Substitutions in a nanobody directed at a STAS domain-containing protein

The target is a STAS domain-containing protein from Gammaproteobacteria.

Target sequence: MSEDSSNVVVLGAQVDISMAGMLYQQLSSALDADGTAILDGTDTERVDTAGVQLLLAFRRQAEMQGRDWEWRNRPQCLAEAESLLGTETA

Starting nanobody, numbered sequentially like the target: EVQLVESGGGLVQAGGSLRLSCAASGFTSDILFMTWYRQAPGKEREWVAAILDERNTDYADSVKGRFTISRDNSKNTVYLQMNSLKPEDTAVYYCNVIAFDDRGLLPEYWGQGTQVTVSS

The predicted pose of the binder on its target:
Amino acid sequence: MSEDSSNVVVLGAQVDISMAGMLYQQLSSALDADGTAILDGTDTERVDTAGVQLLLAFRRQAEMQGRDWEWRNRPQCLAEAESLLGTETA
Amino acid sequence: EVQLVESGGGLVQAGGSLRLSCAASGFTSDILFMTWYRQAPGKEREWVAAILDERNTDYADSVKGRFTISRDNSKNTVYLQMNSLKPEDTAVYYCNVIAFDDRGLLPEYWGQGTQVTVSS
């Protein structure tokens, strides 16, 4: 019986300030799990400023903790949001 | 210890205003988001408003144009100005904080809540 999905965070359609609490809990759980944390952006259609900041905070924490992480299907809308804001790549 | 203390609730007539405050203390790092939720008796907790900074805010449709969220980072305090209050705004209002520190992402923190009662 596999329990590996606890390290996978499915971002869903909206990565925005209204979803920040739920996404935060999922990202935090992925950092607590063993193995590589996987961000799945397959269905993501919108990312706002808060979404970018949350994902950047996750990346920085993973790197500070020495945890491996990777994208599964990094959303194009995230790349567009980062370009408009001038932030680092999440 | 991390603490969130809400205040400013009370009884008010419909059409009136209240200003809620939530003071956060005990954090050793920067707070990313401060959020207001509310819960009426017998209902699920409902997201109301959130703030990253003065230019990055959002509101539930049911409160847009009536409620304004703001924060004072020097005091780690978030405010909710509630105008044109309606009986359906009656609820316990909760403050929520998302932050991280040198040990990693912190759990979500919630206050004890402050009661807002709007009479017709």

All structures and binding effects here come from computation rather than measurement.

1. Q: How does predicted affinity change with I51T, in the binder's CDR2? A: It rises, and this design becomes the parent sequence. The smaller, more polar threonine only grazes target I17, as isoleucine does. Elsewhere, binder F100 gains contact with target Q53 and binder L105 with target A57 and F58, while binder F33 loses target L54. The benefit may be indirect, arising from how the loops settle.

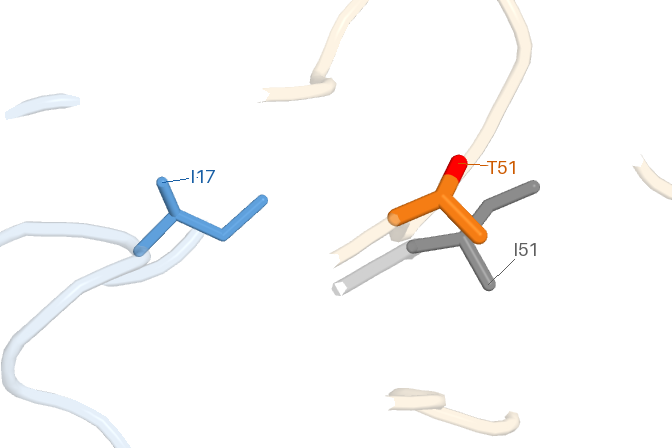
I51T beside target I17, with the old side chain gray, the new one orange and target residues blue. Throughout, dashed lines are the polar contacts of just the one model drawn; the text counts only contacts that most of the models share.

2. Q: How would D101Q, in CDR3, change the interaction with the target? A: It is predicted to weaken it. Binder D101 lies just within reach of target R60, whereas glutamine makes no lasting contact. Removing a negative charge near that arginine may cost more than binder L52 gains by newly touching target A50.

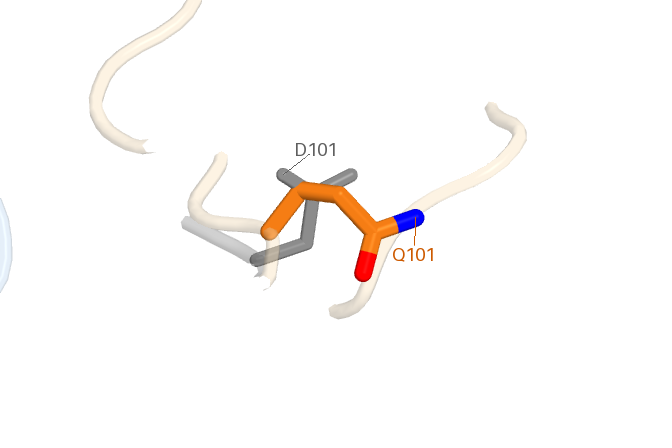
D101Q, with no target residue close enough to be drawn.

3. Q: Is the CDR2 variant D58F predicted to improve on the parent sequence? A: No, it is a large step backward. Binder D58 rests against target I17, but with phenylalanine the complex cannot be modelled with confidence. A hydrophobic ring might seem a good partner for isoleucine, yet it may be too bulky here.

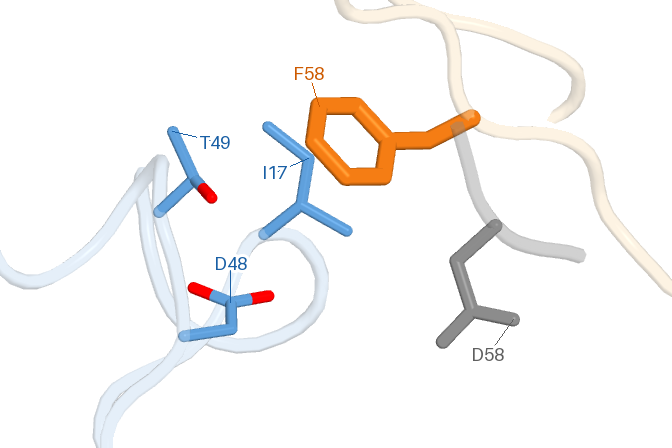
D58F with target I17, D48 and T49.

4. Q: What is the expected impact of N56S, in CDR2, on binding? A: Strongly negative. Binder N56 lies against target T49 and hydrogen-bonds to it, and the serine design has no reliable bound arrangement. Serine can form hydrogen bonds too, but is probably too short to stand in for the amide.

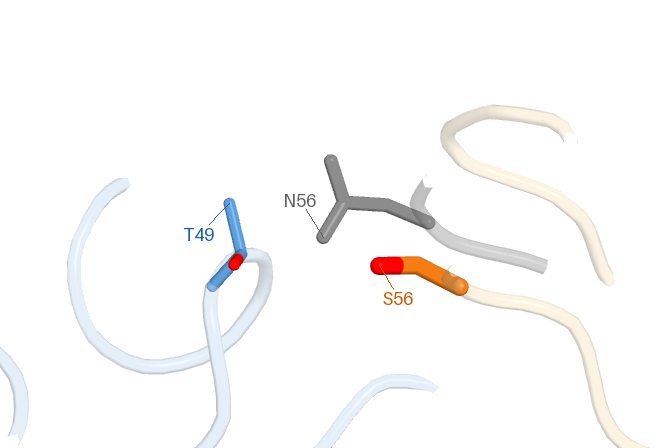
N56S with target T49.

5. Q: Which way does predicted affinity move with P107A, in CDR3? A: Upward, and the substitution joins I51T in the parent sequence. Proline and alanine both just brush target Y24. Binder F33 regains target L54, binder F100 trades target Q53 and L54 for R60, and binder L105 trades target Y24 for M64. Removing proline's backbone constraint plausibly lets the loop sit more favorably.

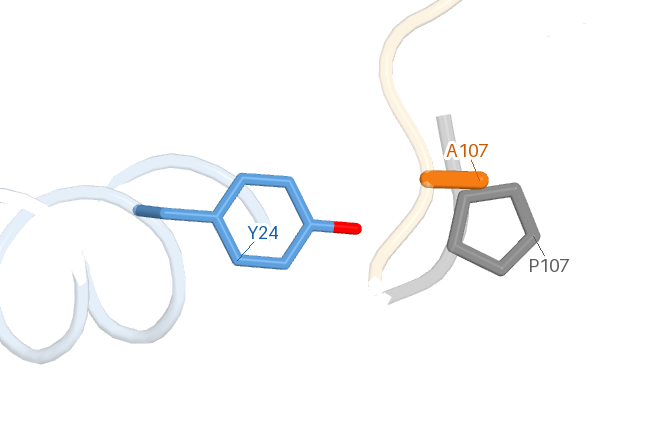
P107A with target Y24.

6. Q: Where does the CDR3 variant L105R land relative to the parent sequence? A: Above it in predicted affinity, so R105 is carried forward as well. Leucine lies against target Q61 and M64. Arginine keeps Q61 and forms a salt bridge with target D32, the likely source of the gain, since its long chain can both pack and deliver a positive charge. Binder L52 also picks up target Q53, while binder E108 loses its hydrogen bond to target Q25.

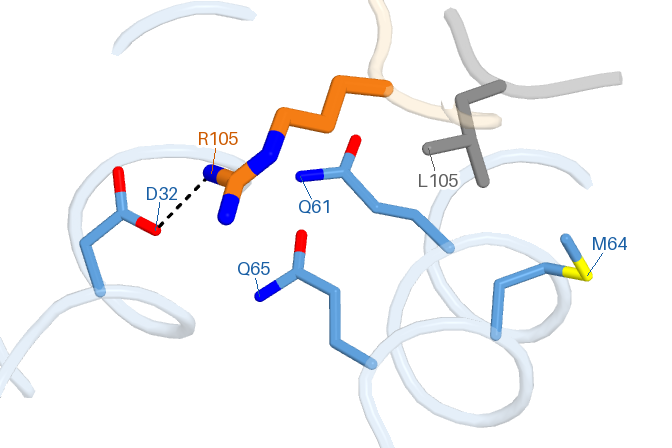
L105R with target D32, Q61, M64 and Q65.

7. Q: What happens to predicted affinity with L52D, in CDR2? A: It falls sharply. Binder L52 covers target T49, A50 and Q53, and with aspartate no dependable complex emerges. A short, charged side chain probably cannot replace that nonpolar cover and would be costly to shield from water.

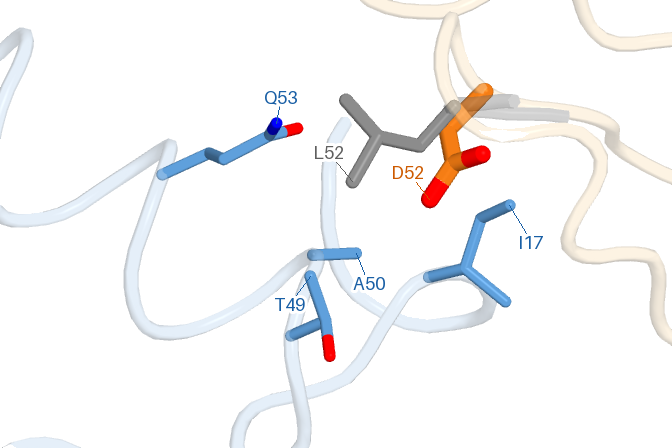
L52D with target I17, T49, A50 and Q53.

8. Q: How would N56G, in CDR2, alter the interaction? A: It is predicted to weaken it greatly, leaving the binder's placement uncertain. Glycine has no side chain to reproduce the packing and hydrogen bond of binder N56 with target T49. It may also loosen the loop.

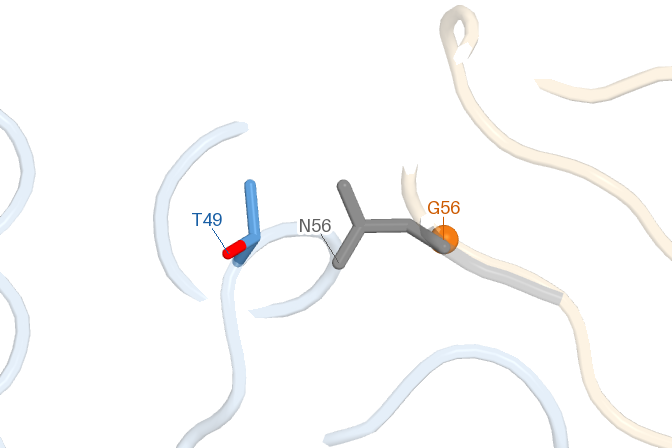
N56G laid onto the earlier design's pose, with target T49.

9. Q: Is L106F, in CDR3, predicted to be an improvement? A: No, it is a major setback. Binder L106 nestles against target Y24 and A57, with a backbone hydrogen bond to target Q61. The phenylalanine design yields no trustworthy pose. Both residues are hydrophobic, so the difficulty is probably fitting a larger, flat ring into a space that suits leucine.

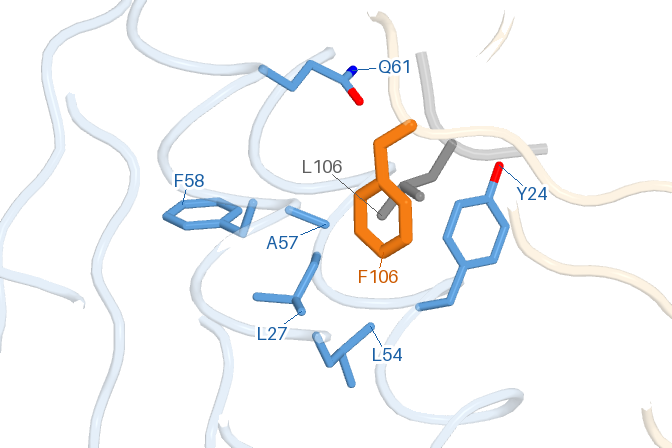
L106F with target Y24, L27, L54, A57, F58 and Q61.

10. Q: What impact is T57S, in CDR2, expected to have on binding? A: A negligible one, and the parent sequence keeps T57. Either residue only skims target I17, although binder D58 loses its contact with I17 in the variant. Threonine's extra methyl group appears to matter little.

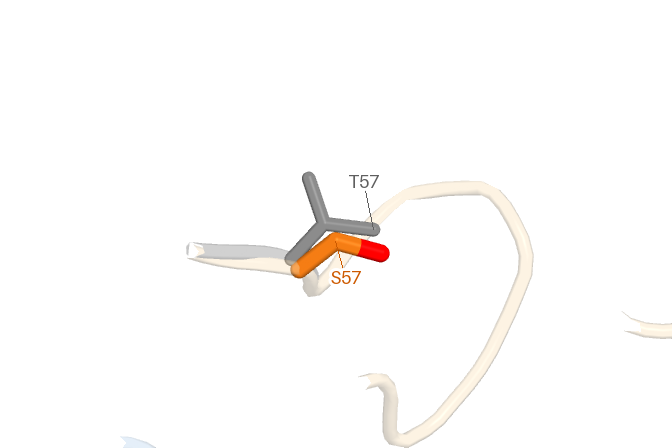
T57S, with no target residue near enough to show.

11. Q: In which direction does D53S, in CDR2, move predicted affinity? A: Steeply downward. Neither aspartate nor serine makes a stable contact with the target, but binder L52 loses target Q53, and binder N56 loses both its packing and its hydrogen bond with target T49. This suggests that binder D53 holds the loop in the shape its neighbors need.

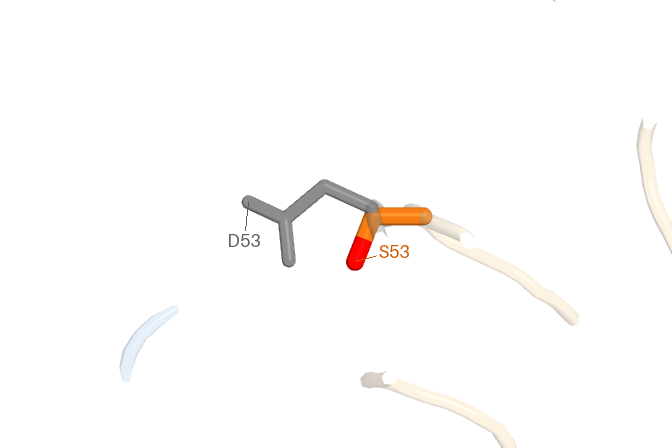
D53S, with no target residue within drawing range.

12. Q: Where does the CDR3 variant R105G stand against the parent sequence? A: Below it in predicted affinity. Glycine gives up the salt bridge to target D32 and only brushes target Q61 and M64. Binder L52, D58 and F100 also lose target Q53, I17 and R60, respectively. Hydrogen bonds gained from the binder's L106 backbone to target Y24 and from binder E108 to target Q25 apparently do not compensate.

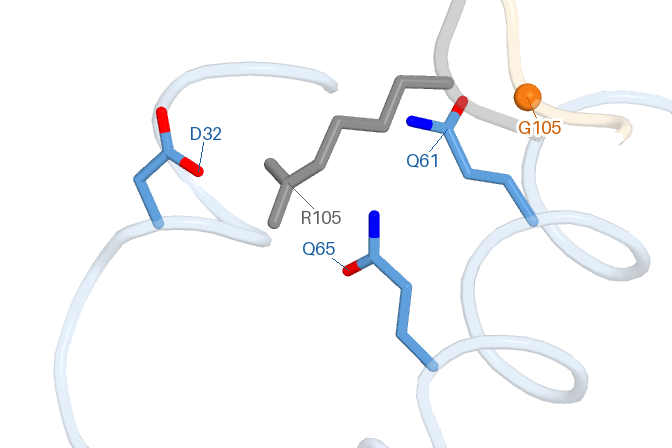
R105G with target D32, Q61 and Q65.

13. Q: How does predicted affinity respond to N56Y, in CDR2? A: It drops sharply. Tyrosine still lies against target T49 but lacks asparagine's hydrogen bond, even as binder E108 regains one to target Q25. Together with serine and glycine, this suggests that the site needs a polar group at just the right reach, and that contact alone is not enough.

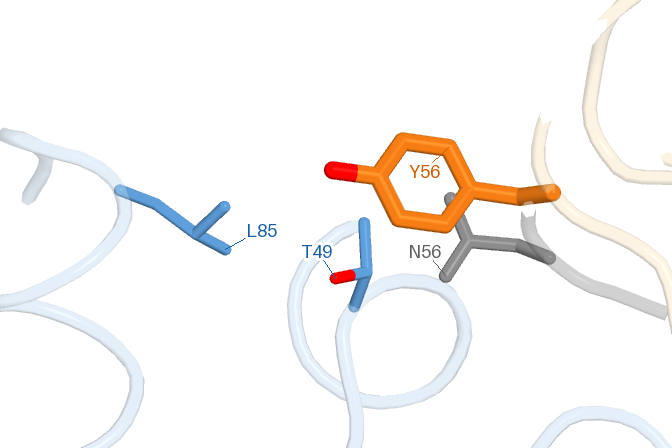
N56Y with target T49 and L85.

14. Q: How would D58E, in CDR2, affect the interaction? A: It is predicted to weaken it. Glutamate keeps both the negative charge and the contact with target I17, so the contacts do not explain the loss. Since the bulkier phenylalanine fares worse still, a short side chain may fit best.

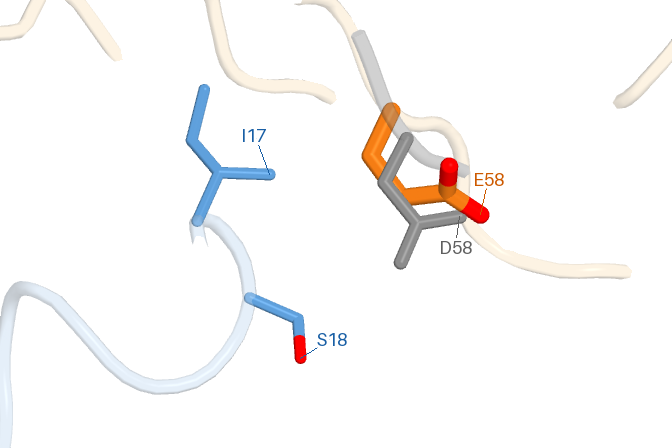
D58E with target I17 and S18.

15. Q: Is the CDR1 variant F33L predicted to outdo the parent sequence? A: No, it falls far short. Binder F33 spans target I17, A20, A50 and L54, while leucine keeps only I17. Binder L52 also loses target Q53, though binder E108 gains a hydrogen bond to target Q25. This nonpolar patch seems to need the breadth of the ring.

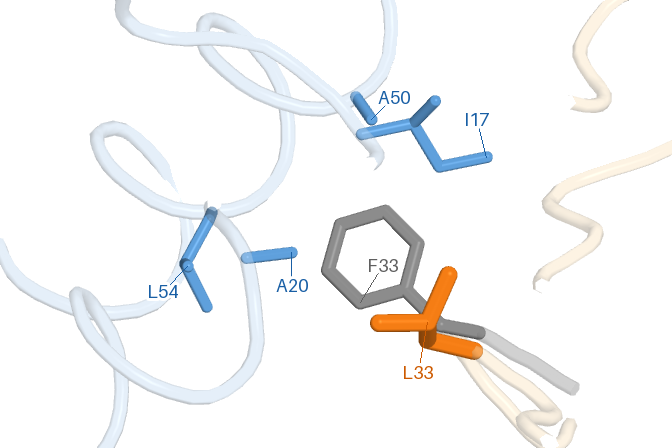
F33L with target I17, A20, A50 and L54.

16. Q: What is the likely impact of F100K, in CDR3, on predicted binding? A: Strongly negative. Binder F100 lies against target A57 and R60, whereas lysine brings a positive charge close to R60, probably replacing favorable packing with repulsion. The salt bridge between binder R105 and target D32 also disappears. Hydrogen bonds form from the binder's L106 backbone to target Y24 and from binder E108 to target Q25, but do not rescue the design.

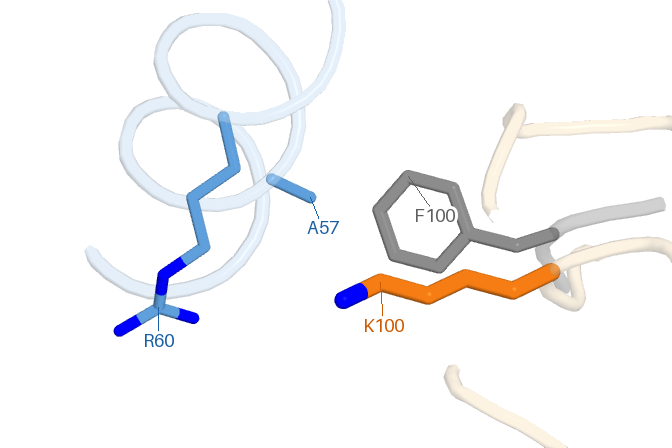
F100K with target A57 and R60.

17. Q: Which way does E108W, in CDR3, shift predicted affinity? A: Far downward. Binder E108 leans on target Y24, and with tryptophan the binder cannot be placed with confidence. Stacking against the tyrosine might look attractive, but the large ring system may not fit.

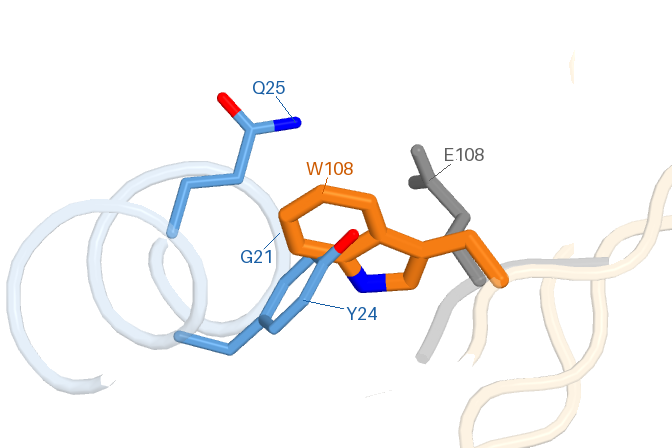
E108W laid onto the earlier design's pose, with target G21, Y24 and Q25.

18. Q: Where does the CDR3 variant E108F fall relative to the parent sequence? A: Far below it in predicted affinity. In place of glutamate's contact with target Y24, there is again no convincing bound structure. The position may need a flexible, polar side chain, although these aromatic substitutions cannot separate added bulk from lost charge.

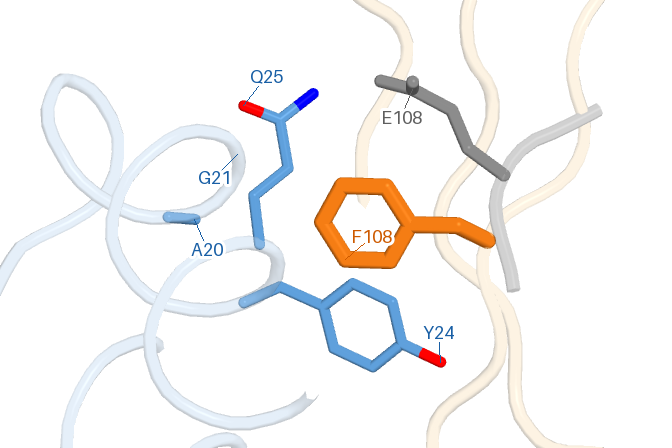
E108F with target A20, G21, Y24 and Q25.

19. Q: What change in predicted affinity follows from F33V, in CDR1? A: A large fall. Valine keeps target I17 and A20 but misses target A50 and L54. Binder N56 loses its hydrogen bond to target T49, binder I98 loses target Y24, and binder D58 comes near the like-charged target D16. As with leucine, a smaller side chain seems to underfill the patch and unsettle nearby contacts.

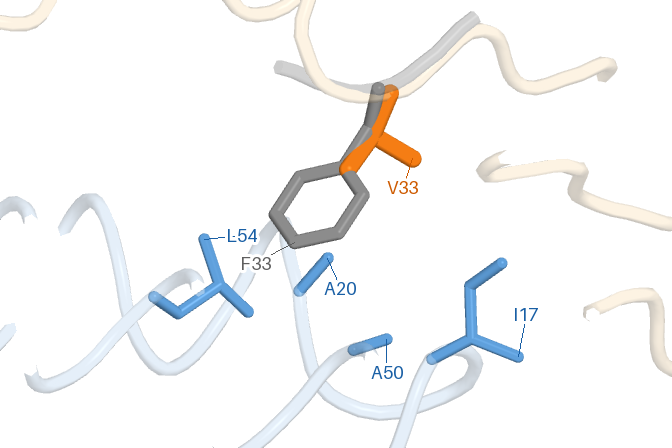
F33V with target I17, A20, A50 and L54.

The best design overall carries I51T, P107A and L105R. It is predicted to bind far better than the starting nanobody, with moderate confidence in the modelled interface.

Final sequence: EVQLVESGGGLVQAGGSLRLSCAASGFTSDILFMTWYRQAPGKEREWVAATLDERNTDYADSVKGRFTISRDNSKNTVYLQMNSLKPEDTAVYYCNVIAFDDRGRLAEYWGQGTQVTVSS

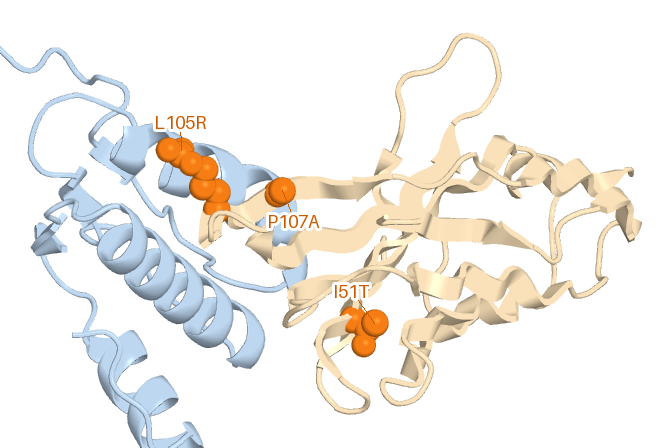
The whole final complex, with the target pale blue, the binder pale orange and the side chains that differ from the start shown as orange spheres.

The predictions favor a binder that covers the target's nonpolar helical surface with closely fitted side chains. That means a broad aromatic at binder position 33 over target I17, A20, A50 and L54, leucine at 52 against target T49, A50 and Q53, phenylalanine at 100 against target A57 and R60, and leucine at 106 against target Y24 and A57.

Around that surface, they favor asparagine at binder position 56 to hydrogen-bond with target T49, arginine at 105 to pair with target D32, aspartate at 58 beside target I17, and glutamate at 108 beside target Y24. Binder D53, D101, T51 and A107 are preferred over the alternatives tried despite little or no direct contact, while 57 tolerates serine. Binder D30 forms a salt bridge with target R60, and binder L32, W47, A50 and I98 add packing, but these positions remain untested.

The predictions weigh against shrinking binder F33, replacing N56 or D53, lengthening D58, introducing aromatic rings at 58, 106 or 108, placing an acid at 52, and bringing a positive charge up to target R60.